# Substitutions in a nanobody against a bacterial nucleotidyltransferase domain protein

Target sequence: MSSFADQRKKRLRTELDRLVERLVALYQPERVIVFGSLAHDQVGDWSDLDIAVIKQTNLPFLDRLLEVSLLVKPKVAADIVVYTPQEYKDMKQDGGSFVDEIERGRVVYDAERASVA

Starting nanobody sequence: QVQLQESGGGLVQAGGSLRLSCAVSGITLPIDAFYWYRQAPGKQRELVAIIDDDIPIYYADSAKGRFTISRDNTKNTVYLQMDNLKPEDTAVYYCNADTEDDHYWGQGTQVTVSS

Modelled complex:
């Protein structure tokens, strides 16, 4: 029998694939990074999806979150944050535990690599 | 026991048309979205189109202007009208149906476009 954690991990991976596909198709981000427990194969019973999206946009931070939520309609608990490339660059220069966690994540989509094919 | 059955594939000459269908049975939840994918020999599966009533219809660049996705919610069925077919459209076409709780894959239907 799979443990609750194993079942949760499968749910999160299935949902990640769905979210990424919808993001790429509907939002056209520059990069998508999964971080937190799923990125490190440390999924517990209450783990969420943690996703950082890099996208050039003129929208204020909260309006981006609303827009993305409507487009992807998460089916599990998910924290999705959206930064512009410049905002993300600035976060990396300033440092901090949150950006460090994102940097330890796994890039699951990158528009530059997709465009080479 | 959810089943997705694609149909309408086959052999067609370049410039021709085909209409794919995918009917869903055994489902108790509303279908939020339908997807069409395709996979050509030796290539990765690619997304072709999404229909979700809450957002504008999506088409991949390779399909725009030639393919039309539509759905009939009374029959839990999605369609893909493919016009002006090209040899590079040759692939197995898969439907996918998305509900609140899960998503489901069909078995695929072969489309072959001869030059």
């Amino acid at each position: 029998m799979s443990s609750f954690a194993d079942q949760r991990k499968k749910r999160l991976r299935t949902e990640l694939d769905r979210l990424v596909e919808r993001l790429v198709a509907l939002y056209q981000p520059e990069r998508v990074i999964v971080f937190g427990s799923l990125a490190h194969d440390q999924v517990g019973d209450w783990s969420d999806l943690d996703i950082a999206v890099i996208k050039q946009t003129n929208l204020p931070f909260l309006d981006r979150l609303l827009e993305v939520s409507l487009l992807v309609k998460p089916k599990v608990a998910a924290d999705i944050v959206v930064y512009t490339p410049q905002e993300y660059k600035d976060m990396k220069q300033d440092g901090g535990s949150f950006v460090d966690e994102i940097e330890r994540g796994r890039v699951v989509y990158d528009a530059e690599r997709a465009s080479v094919a | 026991q959810v089943q997705l059955q694609e149909s309408g594939g086959g052999l067609v000459q370049a410039g021709g048309s085909l209409r794919l269908s995918c009917a869903v049975s055994g489902i108790t939840l509303p279908i939020d979205a339908f997807y069409w994918y395709r996979q050509a020999p030796g290539k990765q599966r690619e997304l072709v189109a999404i229909i979700d009533d809450d957002i504008p219809i999506y088409y991949a660049d390779s399909a725009k202007g030639r393919f039309t996705i539509s759905r009939d919610n009374t029959k839990n069925t999605v369609y893909l009208q493919m016009d002006n077919l090209k040899p590079e459209d040759t692939a197995v076409y898969y439907c996918n149906a998305d509900t609140e709780d899960d998503h489901y894959w069909g078995q695929g239907t072969q489309v072959t476009v001869s030059s």

The target was a bacterial polymerase beta nucleotidyltransferase domain-containing protein, possibly a single domain of it. Residues are numbered sequentially along each chain, without an antibody numbering scheme. All structures and outcomes here were predicted by computation, and none was checked by experiment.

The site combined basic side chains with a small nonpolar patch. In the starting model, the binder formed salt bridges from Asp98 to target Arg18, from Asp52 to target Arg22 and Lys73, from Asp54 to target Lys73, and from Asp32 to target Lys75. Binder Tyr35 and Tyr37 hydrogen-bonded to target Arg22 and Glu21, respectively. Binder Ile55 and Tyr58 lay on the patch formed by target Ala25 and Leu26, while binder His103 rested against target Thr14.

Each mutant was made from, and compared with, the parent sequence, meaning the best design at that point.

## Tyr58 to Phe

With Tyr58 in CDR2 changed to Phe, the mutant scored about level with the parent sequence and was not kept. Both rings lay against target Ala25 and Leu26, suggesting that the hydroxyl contributed little on this nonpolar surface.

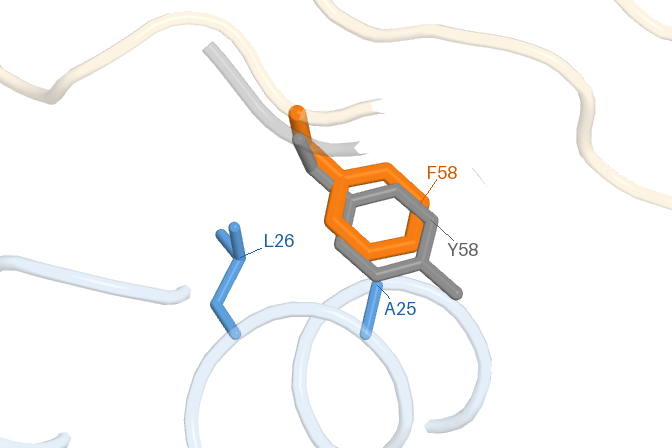
Tyr58 to Phe, with the old side chain in gray, the new one in orange, and target Ala25 and Leu26 in blue. Dashes in these pictures mark polar contacts in a single prediction; only those that persist from model to model count as bonds in the text.

## Ile55 to Gly

Replacing Ile55 in CDR2 with Gly gave a mutant that scored above the parent sequence and took its place. Ile55 had touched target Leu26, whereas Gly made no lasting contact, and binder Asp54 stopped packing against target Lys73 while keeping its salt bridge. Elsewhere, binder Tyr35 settled against target Arg18, binder Leu47 met target Glu21, and binder Asn96 gained a hydrogen bond to target Arg18. A smaller, more flexible residue may have let the nanobody sit better along the target helix.

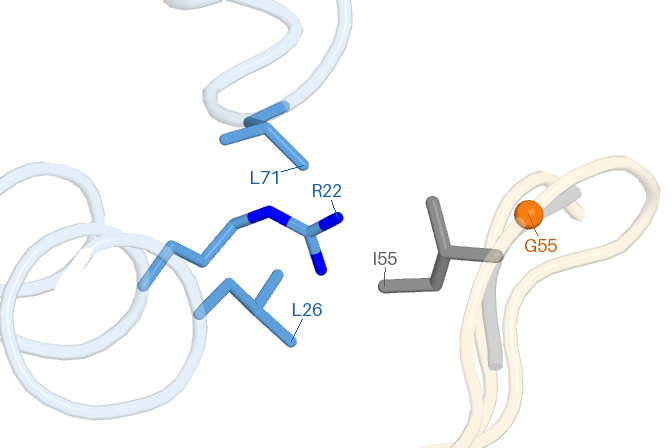
Ile55 to Gly, shown with target Arg22, Leu26 and Leu71.

## Glu100 to Lys

Glu100 to Lys, in CDR3, scored about the same as the parent sequence, which was retained. Either side chain only grazed target Lys75, which may be why reversing the charge mattered little. Binder Tyr35, Asn96 and His103 lost contacts with target Arg18 at no evident cost.

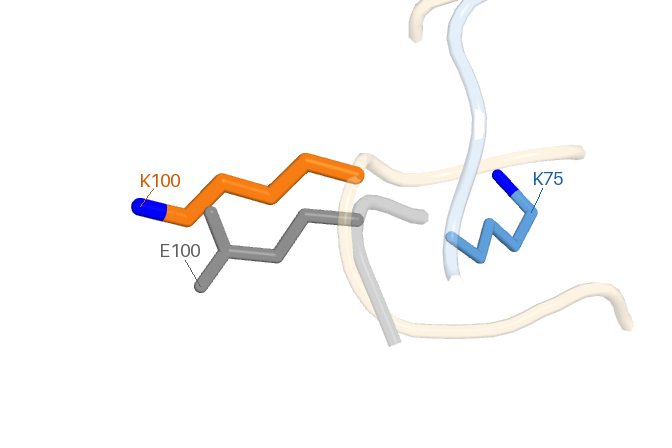
Glu100 to Lys, shown with target Lys75.

## Tyr58 to Thr and Asp98 to Glu

The mutant combining Tyr58 to Thr with Asp98 to Glu scored far below the parent sequence. Tyr58 had covered target Ala25, while Asp98 in CDR3 had paired with target Arg18 and leaned on target Lys75. The mutant could not be placed reliably on the target. Thr removed a ring and Glu lengthened an acidic side chain, but this pair alone could not separate the effects.

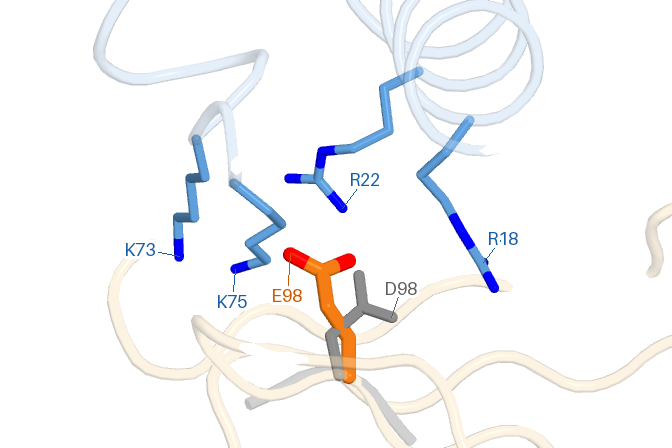
Asp98 to Glu, overlaid on the parent's pose, with target Arg18, Arg22, Lys73 and Lys75.

## Tyr58 to Val

Val in place of Tyr58 scored far below the parent sequence. The ring had rested on target Ala25, and without it no dependable binding arrangement emerged. Since Phe had been tolerated, nonpolar character alone seemed insufficient: short, branched Val probably lacked the reach and flat face of a ring.

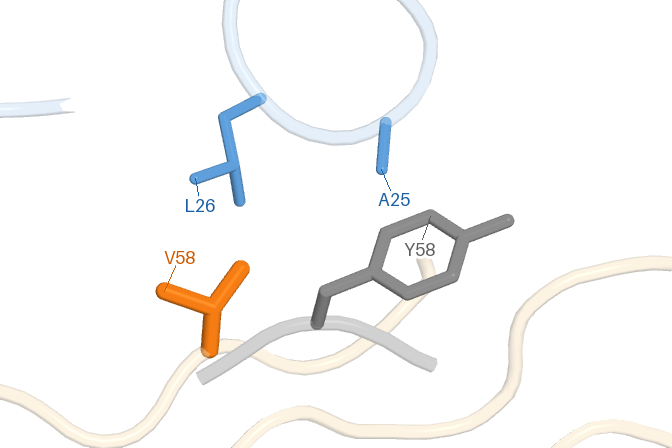
Tyr58 to Val, shown with target Ala25 and Leu26.

## Asn96 to Ser and Asp98 to Gly

Together, the CDR3 substitutions Asn96 to Ser and Asp98 to Gly scored far below the parent sequence. Both original residues had engaged target Arg18, Asn96 by a hydrogen bond and Asp98 by a salt bridge. The mutant's position on the target was uncertain. Shortening both may have deprived the arginine of partners, and Gly may have loosened the loop, but neither substitution was tested alone.

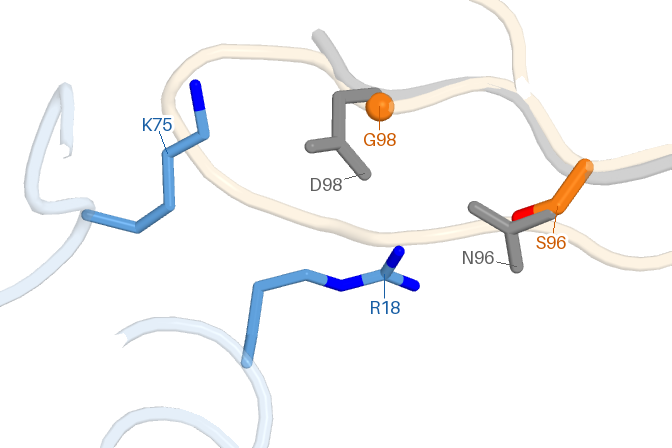
Asn96 to Ser and Asp98 to Gly, overlaid on the parent's pose, with target Arg18 and Lys75.

## Tyr35 to Asp

When Tyr35 in CDR1 became Asp, the mutant scored far below the parent sequence. The tyrosine had lain against target Arg18 and hydrogen-bonded to target Arg22, and the mutant gave no trustworthy complex. Although an acid complements arginine in charge, Asp was probably too short to replace the hydroxyl and offered no ring for packing.

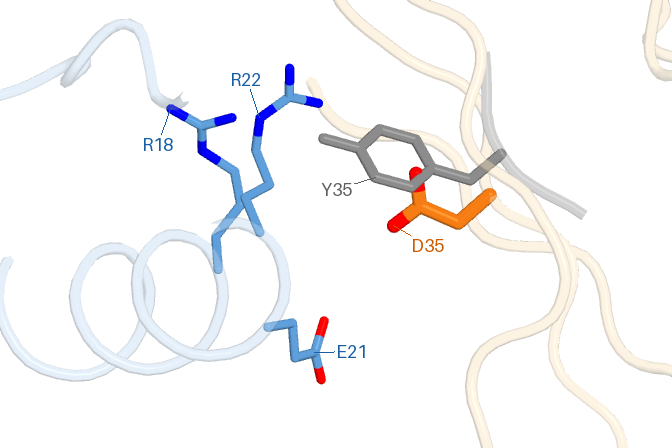
Tyr35 to Asp, shown with target Arg18, Glu21 and Arg22.

## Tyr35 to Trp and Asp102 to Glu

Pairing Tyr35 to Trp with Asp102 to Glu produced a mutant that scored far below the parent sequence. Its binding mode was unresolved. Tyr35 had contacted target Arg18 and Arg22, whereas Asp102 in CDR3 had no consistent partner. That made Trp, bulkier and lacking the hydroxyl, the likelier cause, though an unproven one.

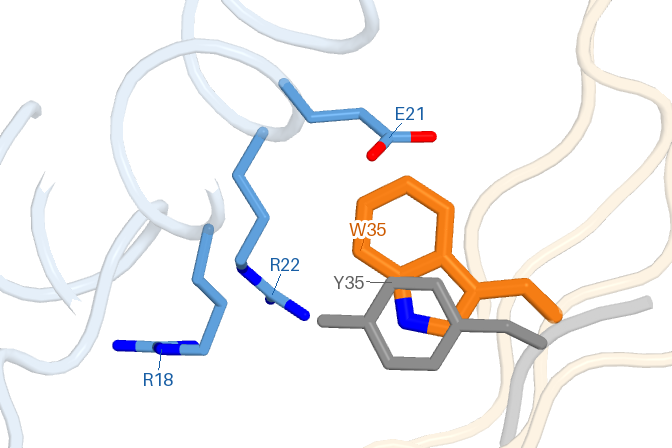
Tyr35 to Trp, shown with target Arg18, Glu21 and Arg22.

## Tyr35 to Glu and Asp98 to Asn

Tyr35 to Glu with Asp98 to Asn scored far below the parent sequence. The prediction did not settle on a clear interface. Glu removed the tyrosine that had met target Arg18 and Arg22, while Asn kept the shape of Asp but lacked the charge for its salt bridge to target Arg18. Either loss could have been responsible.

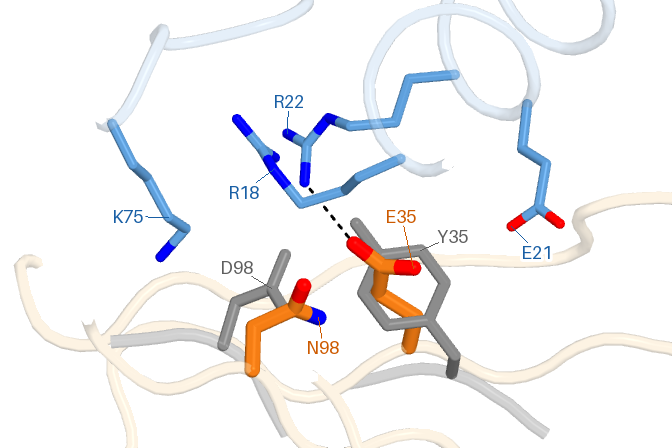
Tyr35 to Glu and Asp98 to Asn, shown with target Arg18, Glu21, Arg22 and Lys75.

## Tyr58 to Thr

On its own, Tyr58 to Thr scored far below the parent sequence. As with Val, a short, branched residue replaced the ring on target Ala25 and left the nanobody's placement in doubt. This substitution was therefore enough to account for the earlier result with Asp98 to Glu, whose own effect remained unknown.

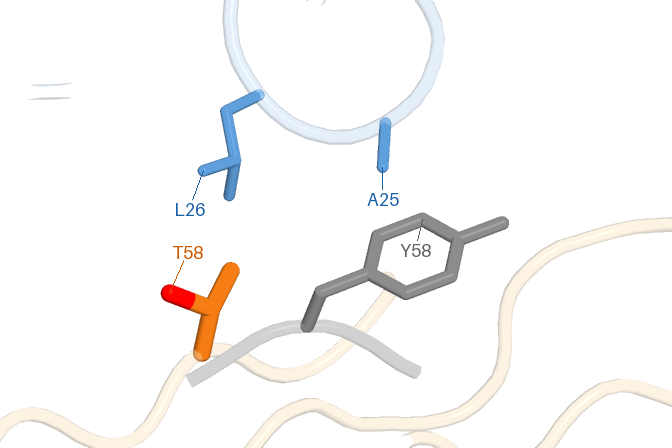
Tyr58 to Thr, shown with target Ala25 and Leu26.

## Asp54 to Ile and His103 to Gln

The mutant carrying Asp54 to Ile in CDR2 and His103 to Gln in CDR3 scored above the parent sequence, and both substitutions were carried forward alongside Gly55. Asp54 had formed a salt bridge with target Lys73, but Ile found no regular partner. His103 had hydrogen-bonded to target Glu15 and Arg18 and lain against target Arg18 and Lys75, while Gln kept only the packing with Arg18. Binder Tyr35 and Asn96 also lost contacts with that arginine.

These losses did not explain the improvement, and neither substitution could be credited alone. They did suggest that the bridge to target Lys73 was dispensable.

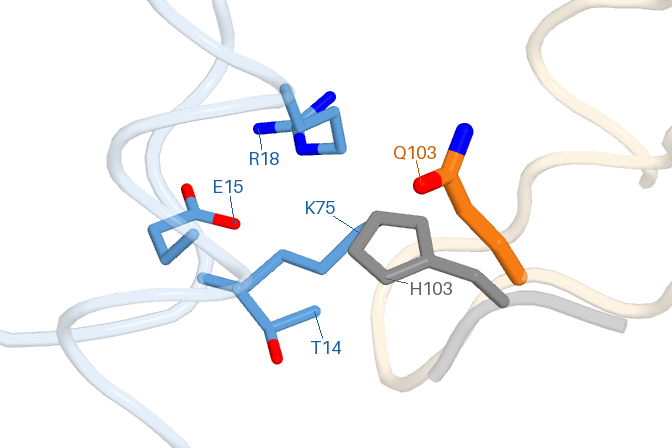
His103 to Gln, shown with target Thr14, Glu15, Arg18 and Lys75.

## Asp52 to Tyr and Tyr58 to Gln

Changing Asp52 to Tyr and Tyr58 to Gln, both in CDR2, gave a mutant that scored far below the new parent sequence. It lacked both the acid that had paired with target Arg22 and the ring that had covered target Ala25, and no credible complex was predicted. Lost charge pairing and lost packing were both plausible causes.

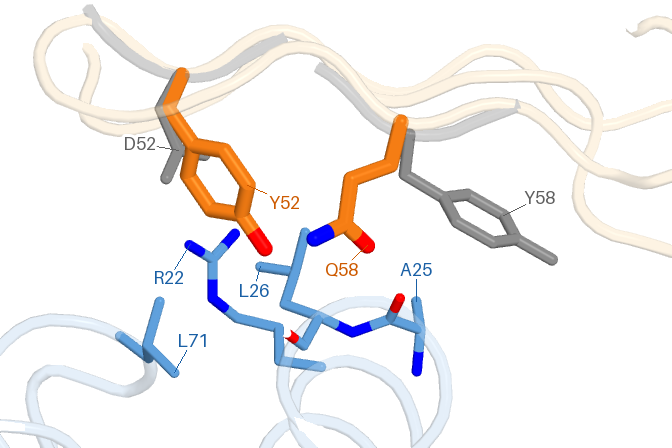
Asp52 to Tyr and Tyr58 to Gln, overlaid on the parent's pose, with target Arg22, Ala25, Leu26 and Leu71.

## Pro56 to Leu and Asp101 to Met

Pro56 to Leu in CDR2, made with Asp101 to Met in CDR3, scored far below the parent sequence. Pro56 had sat against target Leu26, while Asp101 had only brushed target Lys75. The mutant had no well-defined orientation on the target. Proline's rigid ring may have shaped CDR2 in a way Leu could not, although removing an acid near a basic surface could also have mattered.

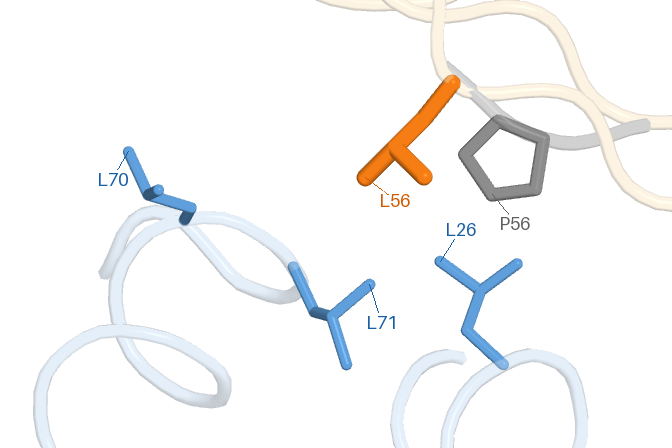
Pro56 to Leu, shown with target Leu26, Leu70 and Leu71.

## Ile50 to Gly and Asp102 to Asn

With Ile50 changed to Gly and Asp102 to Asn, the mutant scored far below the parent sequence. Its docking was unreliable, and the old contacts offered little explanation: Ile50 in CDR2 had just skimmed target Arg22 and Ala25, as Asp102 had target Lys75. One possibility was that Ile50 supported neighboring binder side chains.

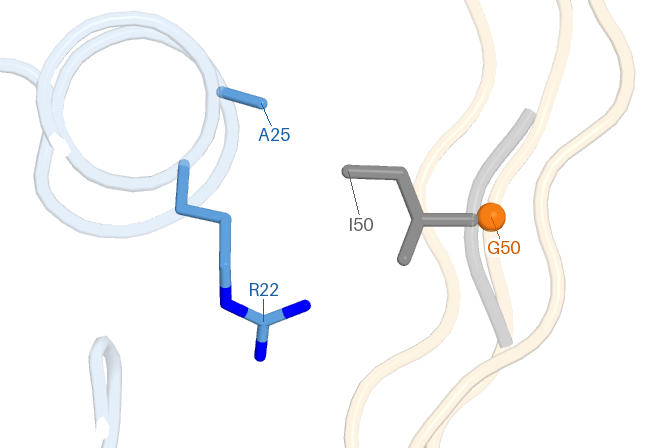
Ile50 to Gly, overlaid on the parent's pose, with target Arg22 and Ala25.

## Tyr35 to Trp and Asp52 to Ser

The combination of Tyr35 to Trp and Asp52 to Ser scored far below the parent sequence. Both original residues had held target Arg22, Tyr35 through packing and a hydrogen bond, and Asp52 through a salt bridge. No clear binding mode remained, perhaps because the shape and charge around that arginine had changed at once.

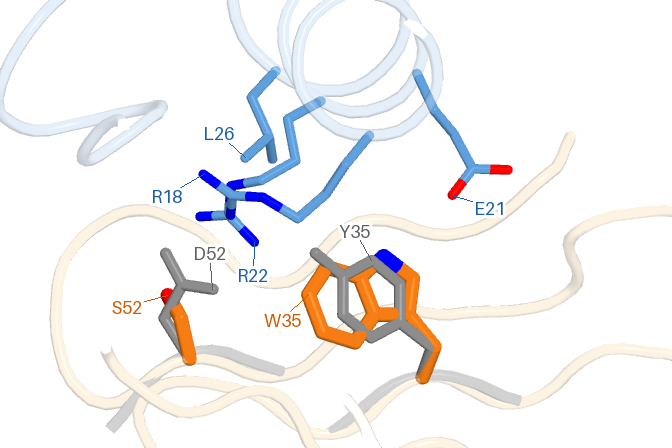
Tyr35 to Trp and Asp52 to Ser, overlaid on the parent's pose, with target Arg18, Glu21, Arg22 and Leu26.

## Tyr58 to Lys

Lys in place of Tyr58 scored far below the parent sequence. With the ring on target Ala25 gone, the interface could not be modelled with any certainty. Lys had the length that Val and Thr lacked, but a flexible, positive side chain probably suited neither the nonpolar patch nor its basic surroundings.

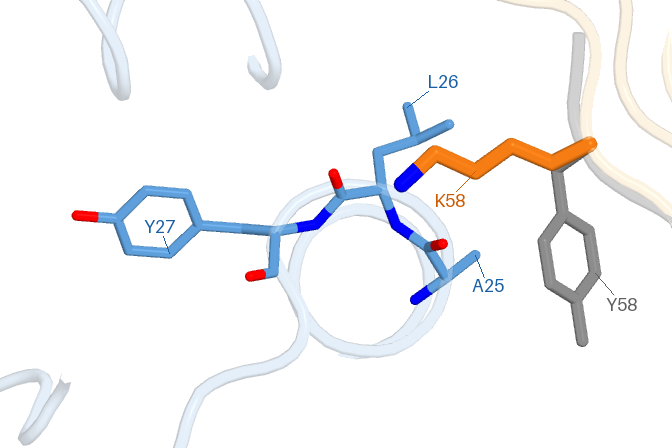
Tyr58 to Lys, overlaid on the parent's pose, with target Ala25, Leu26 and Tyr27.

## Asp52 to Glu

The Asp52 to Glu mutant scored far below the parent sequence. Glu kept the salt bridge to target Arg22 and also reached target Lys73, but binder Pro56 lost its contact with target Leu26. The extra methylene may have pushed CDR2 away from the nonpolar patch, a cost that the added charge pairing apparently did not repay.

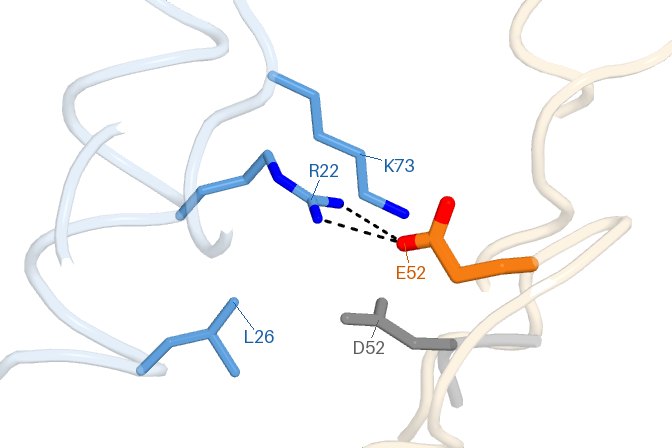
Asp52 to Glu, shown with target Arg22, Leu26 and Lys73.

## Tyr35 to Glu and Tyr58 to Ile

Made together, Tyr35 to Glu and Tyr58 to Ile scored far below the parent sequence. The rings had met target Arg22 and Ala25, respectively, and no convincing complex was found without them. This agreed with the single substitutions that had removed either ring, though the share of each was unknown here.

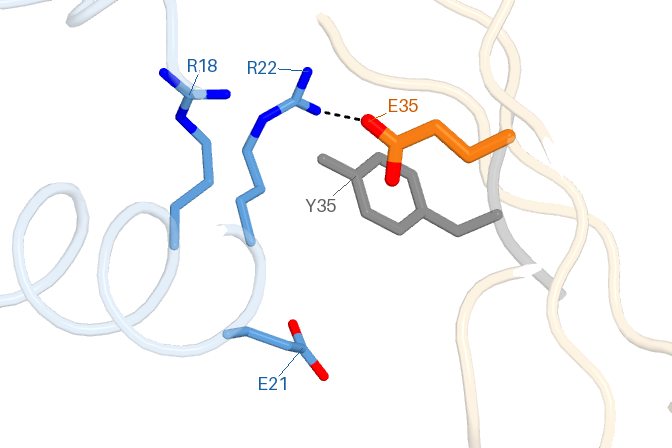
Tyr35 to Glu, shown with target Arg18, Glu21 and Arg22.

## Gln103 to Asp

After Gln103 was changed to Asp, the mutant scored far below the parent sequence. Gln had rested against target Arg18, whereas Asp made only a glancing contact with target Lys75 and formed no salt bridge. It was perhaps too short to lie along the arginine as His and Gln had, or unfavorable in an already acidic CDR3.

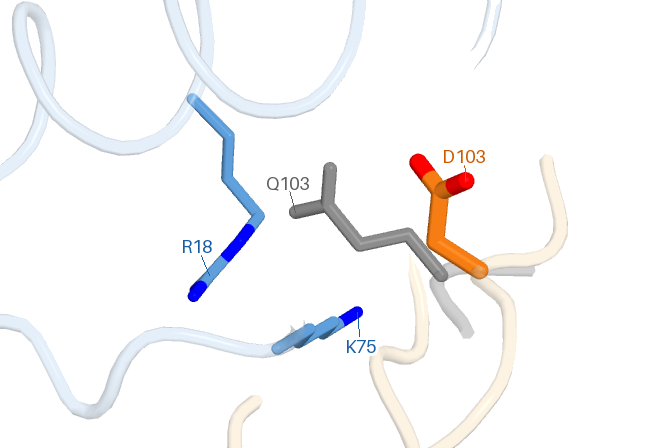
Gln103 to Asp, shown with target Arg18 and Lys75.

## The design with Asp54 to Ile, Ile55 to Gly and His103 to Gln

The best design carried Asp54 to Ile, Ile55 to Gly and His103 to Gln. It scored far above the starting nanobody, and its interface was predicted with moderate confidence.

Final sequence: QVQLQESGGGLVQAGGSLRLSCAVSGITLPIDAFYWYRQAPGKQRELVAIIDDIGPIYYADSAKGRFTISRDNTKNTVYLQMDNLKPEDTAVYYCNADTEDDQYWGQGTQVTVSS

It covered target Arg18, Glu21, Arg22, Ala25, Leu26 and Leu71 in helices, along with target Lys73 and Lys75 in a loop region.

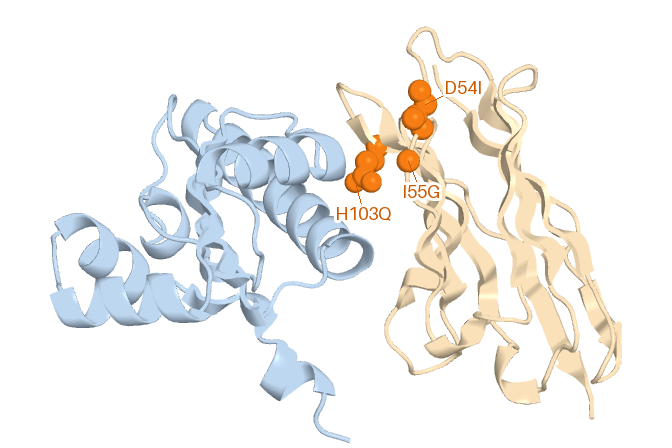
The final complex, with the target in pale blue, the binder in pale orange and the side chains that differ from the start as orange spheres.

## What this target wants from a binder

The predictions favored aromatic rings and precisely placed acids along the target helix. Binder position 58 needed a ring over target Ala25: Tyr and Phe were comparable, while Val, Thr and Lys scored far below. Target Arg22 was best served by binder Tyr35 and Asp52, and even lengthening that Asp to Glu was strongly disfavored. Against target Arg18, Gln was much preferred to Asp at binder position 103.

Binder Asp98 bridged target Arg18 and Lys75, and binder Pro56 covered target Leu26. An acid and a compact nonpolar residue looked worth keeping there, although neither was changed alone. Framework Tyr37 and Leu47 met target Glu21, and binder Thr99 made a backbone hydrogen bond to target Lys75, but these positions went untested.

The room for change lay at the edges, where Gly was favored at binder position 55, Ile was accepted at 54 alongside Gln103, and Lys was tolerated at 100. The predictions argued against removing the central rings, stripping the target arginines of their partners, or adding acids merely because the site is basic.